Designing a minibinder against ribonuclease P protein component

The target is ribonuclease P protein component from Nostoc sp.

Target sequence: MALPKANRLKSRHDFQAVFREGLRRNSSHFTLRALKPSSARKSSLDTAAQTQPVDEVQNIPSTLIGVSISTKVSKRAVVRNRIKRQITAAMQQLLPRLAPGWKLVVIVKPTAAESKCGSQQFLQELEQLLAQTEVLHGHS

Starting binder sequence: NKIIKKILYNISDQEFNILWDEYEIIKKEIKKSGHEDADELEEEIMDDMIFIMNEEYDIMKDIIKKL

The predicted pose of the binder on its target:
């Protein structure tokens, strides 16, 4: 149900960076803000002399994800909790396909409370939304 | 110009910091009260704060676009 702890966006600094510099994409029920990994370009040049990353291939940071469902979406906690479970399940299914090092915030729009969408429809919508960024899949 | 953009983003960041500080105060009060649902209440307030700031940064970006 909940995302793994290693994938949860929590810090003030990370939310600010996402809001300030992240890409914004919209769908029917969500706004996605997606911040590219900054370390992908900040190479190991500063420390490069040595750190050929033999062990470090595994140390690429996990992508962090935050999901926000405001009381403006629904005043009923039962509704918000249901939608949050659906979105969290969808994002958990998509996790293996996400590039590492991104920071994502999924903001639920009020339209989601009025929809009859189930988990599968939200999954497809989130997948399409992520596909509008470089976060989904590798990259050439 | 760049200076104006910097000022406007500083305003958004200051507003977010104020909201985050308010959230931390409320979180402490919830924990102090011993509410059984403390974690859920904290998450709800966090989500509302994030929703507000998403809208505020959008408004600021639209203003900056006009400059």
């Amino acid at each position: 149900m909940a995302l793994p702890k290693a994938n949860r966006l929590k810090s003030r600094h990370d939310f600010q960076a996402v809001f300030r510099e992240g890409l914004r994409r919209n769908s029917s029920h969500f706004t996605l803000r997606a911040l590219k990994p900054s370390s992908a370009r900040k190479s190991s040049l500063d420390t490069a002399a040595q750190t050929q990353p033999v062990d470090e291939v595994q140390n690429i940071p996990s992508t962090l994800i935050g999901v926000s469902i405001s009381t403006k979406v629904s005043k009923r906690a039962v509704v918000r909790n249901r939608i949050k479970r659906q979105i969290t399940a969808a994002m958990q299914q998509l996790l293996p396909r996400l590039a590492p090092g991104w920071k994502l915030v999924v903001i639920v729009k009020p339209t989601a409370a009025e929809s009859k969408c189930g988990s599968q429809q939200f999954l497809q919508e989130l997948e399409q939304l992520l596909a509008q960024t470089e976060v989904l899949h590798g990259h050439s | 110009n760049k200076i104006i953009k910097k000022i406007l983003y500083n305003i958004s960041d200051q507003e977010f910091n104020i909201l985050w500080d308010e959230y931390e105060i409320i979180k402490k009060e919830i924990k102090k009260s011993g509410h059984e649902d403390a974690d859920e209440l904290e998450e709800e307030i966090m989500d509302d704060m994030i929703f507000i700031m998403n809208e505020e940064y959008d408004i600021m970006k639209d203003i900056i676009k006009k400059l």

Every structure here is computed, and every binding outcome is inferred from those structures rather than measured.

Step 1. In the starting binder, the first baseline, D21 on helix 1 forms a salt bridge with target R12. On helix 2, M46 packs against target F15 and D48 hydrogen-bonds to target S70 and T71. What do the substitutions D21S, M46E and D48H do together?

Prediction: They are predicted to be deleterious. The salt bridge disappears, E46 only grazes F15, and H48 bonds to S70 alone. Any of these losses could be responsible.

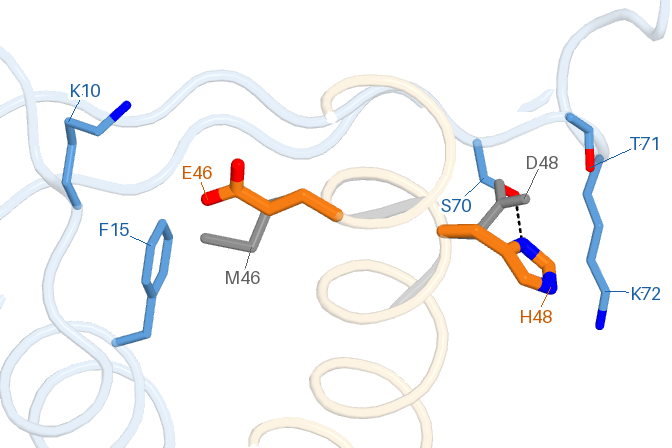
D48H and M46E, with old side chains gray, new ones orange, and target residues including F15, S70 and T71 blue. Each close-up shows one of several predicted models, with close polar atoms joined by dashes; the description keeps to bonds found in a majority of the models.

Step 2. Binder W20 rests on target S11, R12 and F15, E44 pairs with target R80, and D48 holds the target's S70–T71 loop. How do W20V, E44Y and D48Q fare?

Prediction: The set is predicted to be strongly deleterious. No reliable bound arrangement emerges, so new contacts cannot be read. Losing tryptophan's broad packing surface is one plausible cause.

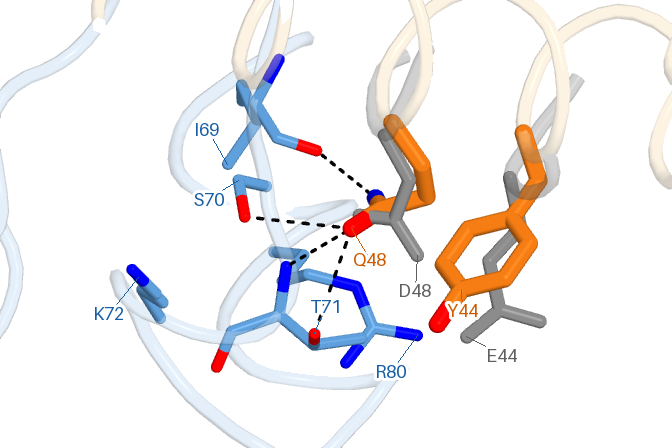
D48Q and E44Y near target S70, T71 and R80.

Step 3. Binder D47 contacts target S68, I69 and K84, I50 lies against target F15, F19 and S68, and K61 bonds to the backbone of F19. What follows from D47L, I50W and K61W?

Prediction: A strongly deleterious effect is predicted. The binder cannot be placed with confidence. Tryptophan may be too bulky for position 50, though its effect is not isolated.

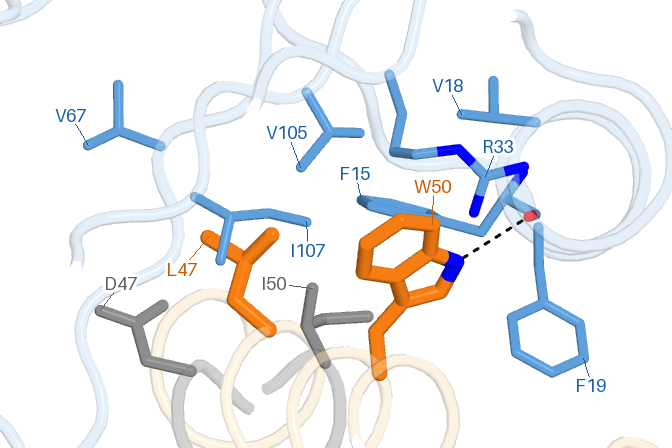
I50W and D47L near target F15, F19 and V67.

Step 4. Binder E44 touches target T71 and pairs with R80, while Y57 leans on target F19 and R20. What is expected of E44Q and Y57E?

Prediction: The pair is predicted to be neutral and is not kept. Q44 hydrogen-bonds to target R80 and the I69 backbone, and E57 forms a salt bridge with target R33. These gains may offset the lost charge pair and aromatic packing.

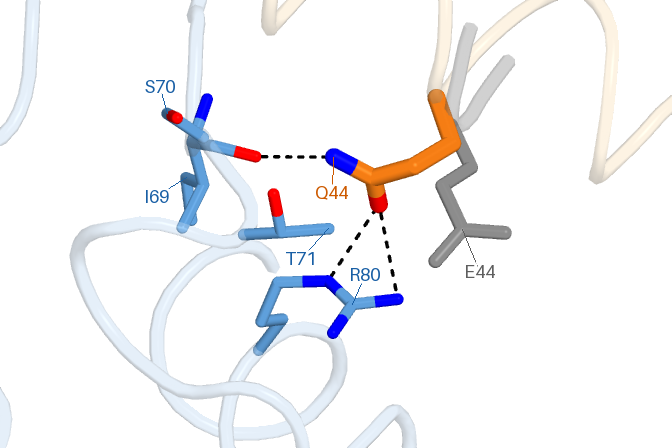
E44Q near target I69, T71 and R80.

Step 5. Binder D21 pairs with target R12, and F51 covers target S70, K72 and I107. How do D21E and F51E compare with the baseline?

Prediction: They are predicted to be neutral, so the baseline stands. E21 hardly reaches R12, and E51 touches only S70. A new salt bridge from binder E55 to K72 may compensate.

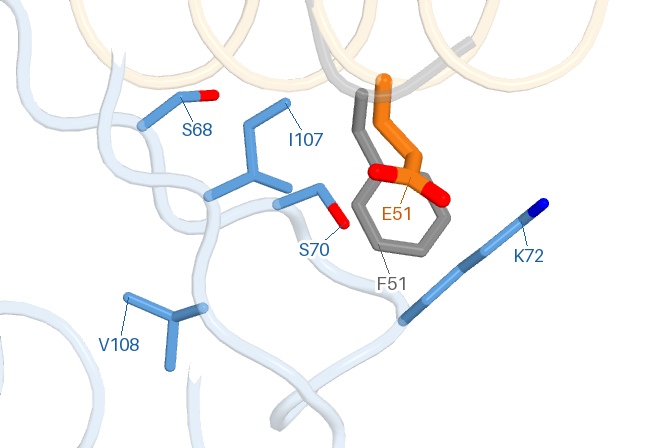
F51E near target S70, K72 and I107.

Step 6. Binder K61, on helix 2, bonds to the backbone of target F19 and sits close to target R33. What does K61E do?

Prediction: This substitution is predicted to be beneficial and joins the baseline. E61 forms salt bridges with target R24 and R33, and binder D62 also pairs with R24, although binder K65 now lies near that arginine. Replacing repulsion between positive charges with attraction probably contributes to the gain.

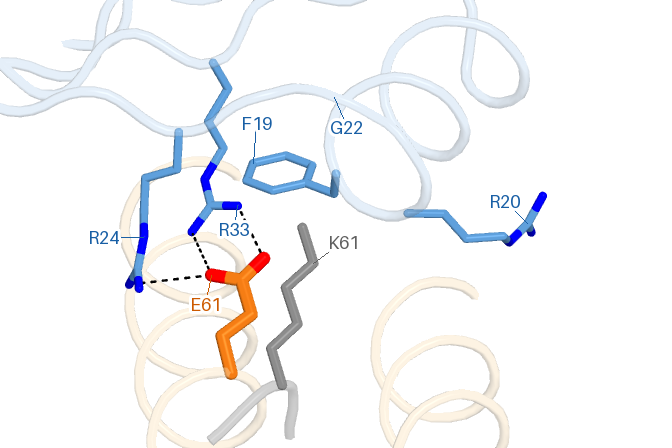
K61E near target F19, R24 and R33.

Step 7. Binder I50 nestles against target F15, F19 and S68, and E61 bridges target R24 and R33. What comes of I50L and E61H?

Prediction: The result is predicted to be neutral, and neither is retained. Leucine keeps the same packing partners, while H61 makes only glancing contacts. Binder N54 regains a backbone hydrogen bond to R33 and Y57 returns to target R20, perhaps making up for the lost salt bridges.

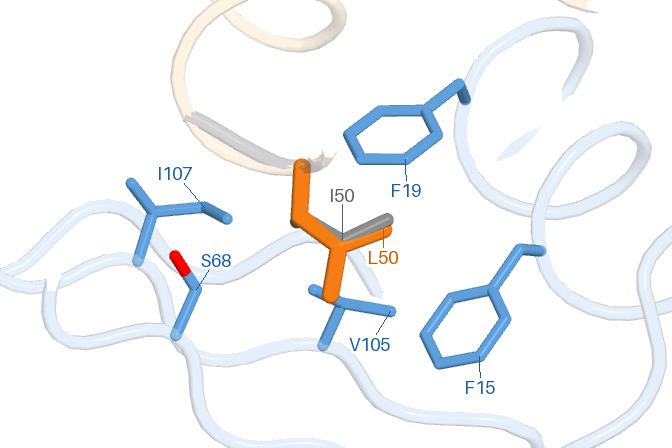
I50L near target F15, F19 and S68.

Step 8. Binder N17, on helix 1, hydrogen-bonds to target Q16, and E61 pairs with target R24 and R33. How does the design respond to N17F and E61L?

Prediction: The change is predicted to be deleterious. F17 lies against target R12 and L61 against R24. Nonpolar contact with these arginines seems a poor exchange for the polar bonds given up.

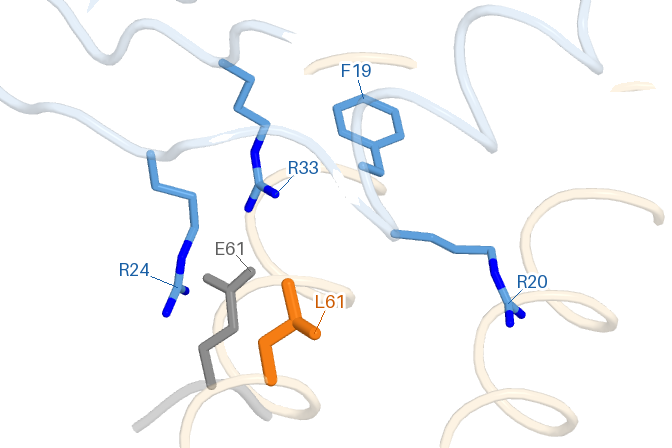
E61L near target R24 and R33.

Step 9. Binder D21 pairs with target R12, I50 contacts target F15, F19 and S68, and K65 sits near the like-charged target R24. What about D21Q, I50Y and K65W?

Prediction: Together they are predicted to be strongly deleterious. Q21 and W65 find no lasting partner, Y50 loses S68, and binder W20 comes away from target S11 and F15. The larger tyrosine may disturb the neighboring hydrophobic packing.

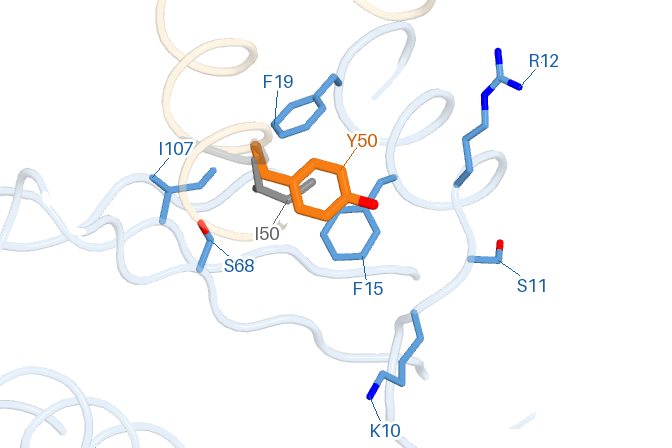
I50Y near target F15, F19 and S68.

Step 10. Binder E43 pairs with target K84, D48 bonds to target S70 and T71, and E61 bridges target R24 and R33. What is the effect of E43D, D48E and E61M?

Prediction: It is predicted to be deleterious. E48 preserves the loop bonds, but D43 and M61 make no salt bridges, and binder E44 and D47 lose packing on target T71 and I69, respectively. Both lost charge pairs and a looser fit may matter.

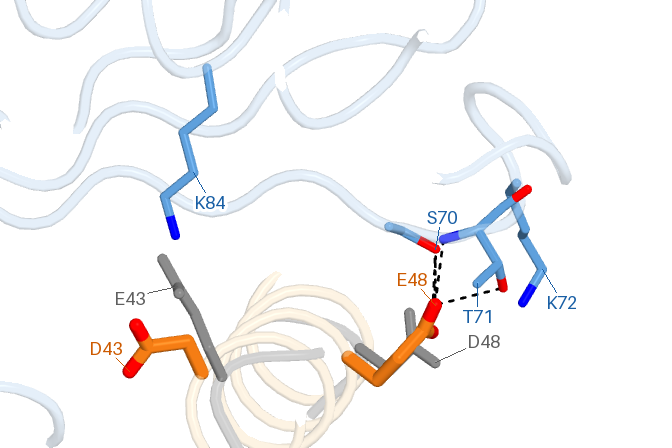
D48E and E43D near target S70, T71 and K84.

Step 11. On binder helix 1, Y9 just brushes target R20 and I11 has no stable target contact. On helix 2, D58 forms salt bridges with target R24 and R33. How do Y9R, I11M and D58T fare?

Prediction: The trio is predicted to be beneficial, and all three enter the baseline. T58 packs against R24 and hydrogen-bonds to R33, as does the backbone of binder N54. R9 and M11 add no firm contact. The contacts do not clearly explain the gain, and no single substitution can be credited.

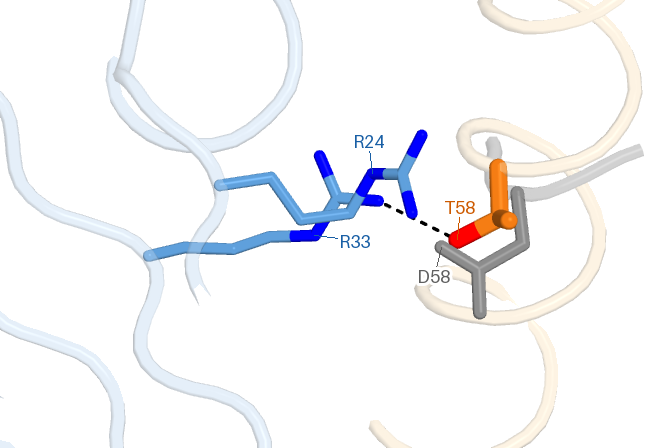
D58T near target R24 and R33.

Step 12. Binder F51 now rests on target S70, K72 and P110. What does adding a hydroxyl through F51Y do?

Prediction: It is predicted to be neutral, and F51 stays. Tyrosine keeps those partners and adds target I107, suggesting that the two rings serve much the same role.

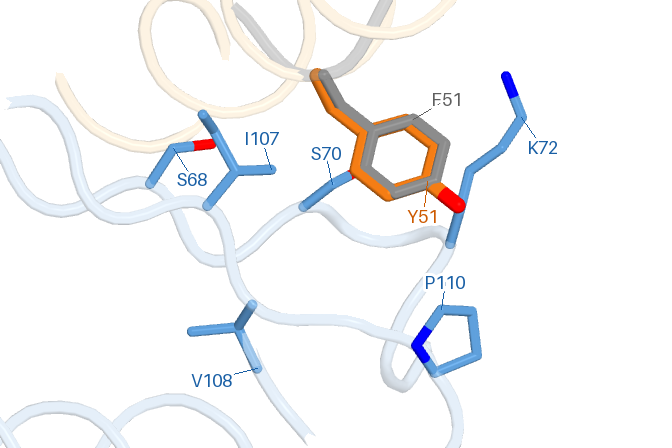
F51Y near target S70, K72, I107 and P110.

Step 13. What if F51N puts a small polar side chain in place of the binder ring lying on target S70, K72 and P110?

Prediction: This too is predicted to be neutral and is not adopted. N51 touches only S70, while binder E55 pairs with K72, as it does in step 5. The ring appears dispensable, possibly because that salt bridge can stand in for it.

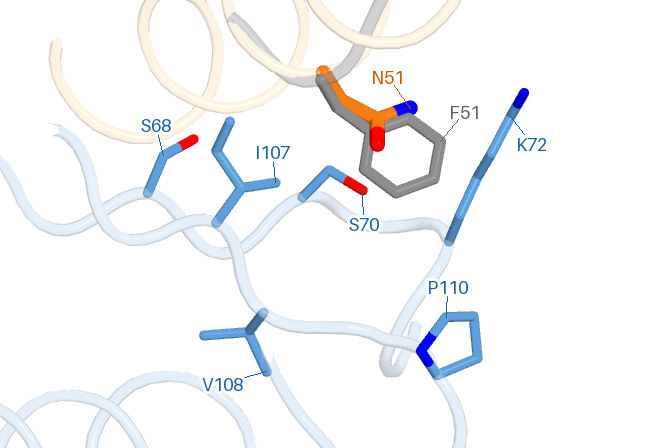
F51N near target S70, K72 and P110.

Step 14. Binder D47 packs against and hydrogen-bonds to target S68 and I69, and forms a salt bridge with target K84. What follows from D47Y?

Prediction: A neutral outcome is predicted, leaving the baseline unchanged. Y47 loses the salt bridge and the I69 bond but lies along target V67, S68 and I69, keeping its backbone bond to S68. Packing seems able to replace charge here.

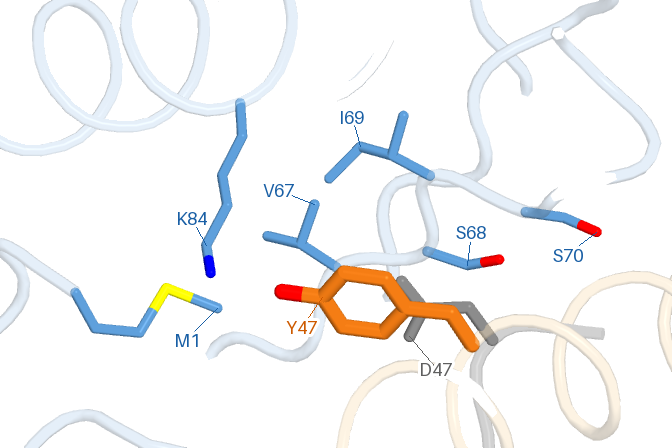
D47Y near target V67, S68, I69 and K84.

Step 15. Binder W20 covers target S11, R12 and F15, while D47 engages target S68, I69 and K84. What do W20R and D47V do?

Prediction: They are predicted to be strongly deleterious. There is no trustworthy complex to inspect. An arginine at binder position 20 might be repelled by target R12, and branched valine is a poor helix former, so either could contribute.

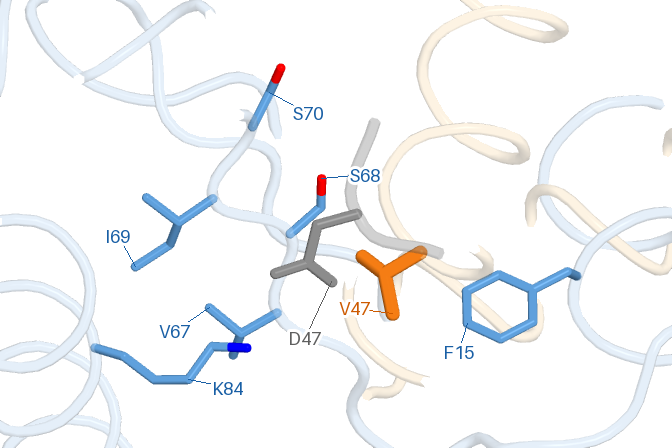
D47V laid onto the earlier design's pose, near target S68, I69 and K84.

Step 16. Binder E43 reaches target K84 through a salt bridge. What happens when E43D alone shortens that side chain?

Prediction: The substitution is predicted to be neutral and is not carried forward. D43 has no persistent target contact, so this bridge seems to add little. The outcome of step 10 therefore more likely involves D48E or E61M.

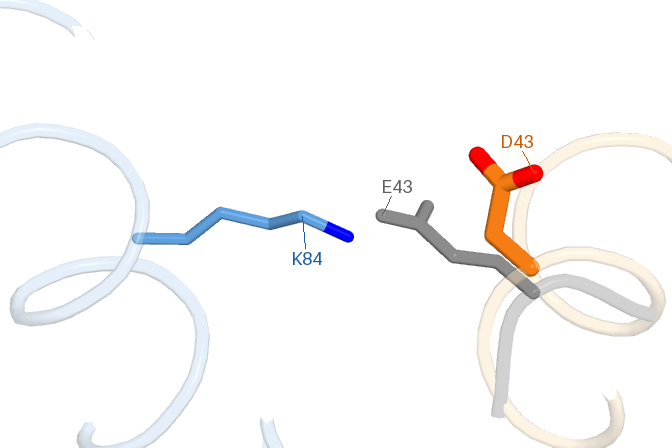
E43D near target K84.

Step 17. Binder D47 contacts target S68, I69 and K84, and M53, further along helix 2, packs against target F19. How do D47N and M53I compare with the baseline?

Prediction: The pair is predicted to be beneficial, and both are kept. N47 retains its packing and its backbone bond to S68 but loses the K84 bridge and the I69 bond, while I53 still meets F19. An uncharged amide may be easier to bury, or isoleucine may fit better, but the contacts do not settle the cause.

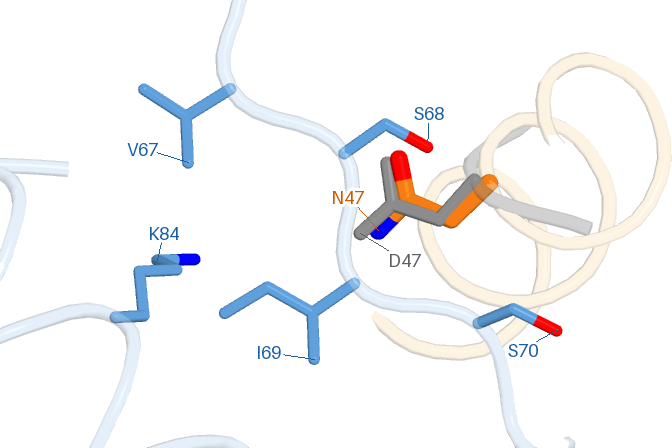
D47N near target S68, I69 and K84.

Step 18. Binder D48 hydrogen-bonds to target S70 and to both the side chain and backbone of T71, and E61 pairs with target R24 and R33. What is expected of D48Q and E61W?

Prediction: This combination is predicted to be strongly deleterious. Q48 holds only S70, and W61 makes just fleeting contacts. Since step 7 tolerates losing the E61 bridges, the lost grip on T71 or the bulk of tryptophan may matter more.

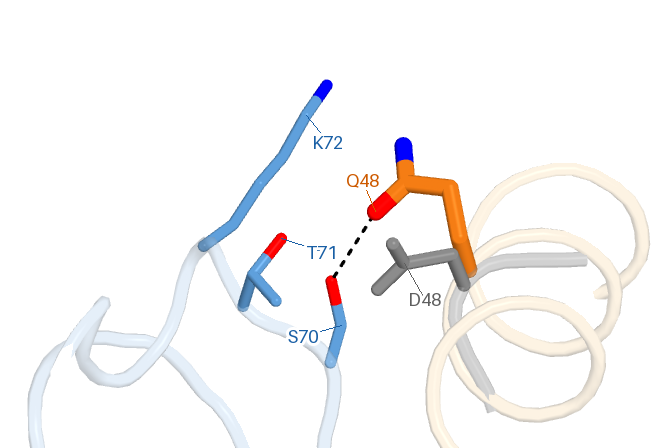
D48Q near target S70, T71 and K72.

Step 19. Binder F16 packs against target R12, F15 and Q16, D21 pairs with R12, and I50 sits on target F15, F19 and S68. What comes of F16H, D21Q and I50W?

Prediction: The three are predicted to be strongly deleterious. H16 contacts target Q16 and F19, and Q21 scarcely meets R12. W50 keeps its partners, but binder M46 loses F15. Disrupted packing around F15 is a plausible cause.

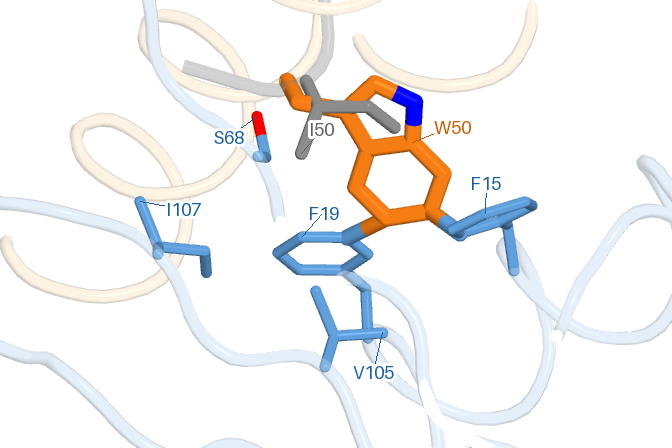
I50W near target F15, F19 and S68.

The best design overall is the baseline from step 17. It carries Y9R, I11M, D47N, M53I, D58T and K61E, and is predicted to bind far better than the start.

Final sequence: NKIIKKILRNMSDQEFNILWDEYEIIKKEIKKSGHEDADELEEEIMNDMIFIINEEYTIMEDIIKKL

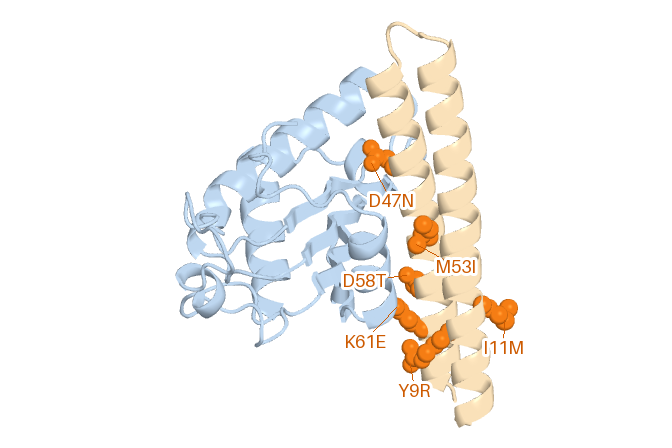
The final complex, with the target pale blue, the binder pale orange, and side chains that differ from the start as orange spheres.

The predictions favor a hydrophobic center over target F15 and F19, built from binder F16, W20, M46, I50 and I53. Position 50 suits a medium aliphatic side chain, isoleucine or leucine. Every variant with an aromatic residue there, or without W20, is predicted to be strongly deleterious, although each also carries other substitutions.

Around that center, they favor polar partners: aspartate at binder position 48 for the target's S70–T71 loop, asparagine at 17 for target Q16, and an acid at 21 near target R12, again on evidence from combined changes. The clearest single lesson is to prefer glutamate over lysine at binder position 61, beside target R24 and R33. Not every position needs a salt bridge, however, since uncharged N47 and T58 belong to the best design and shortening E43 costs little. Binder position 51 accepts either an aromatic ring or a small polar side chain.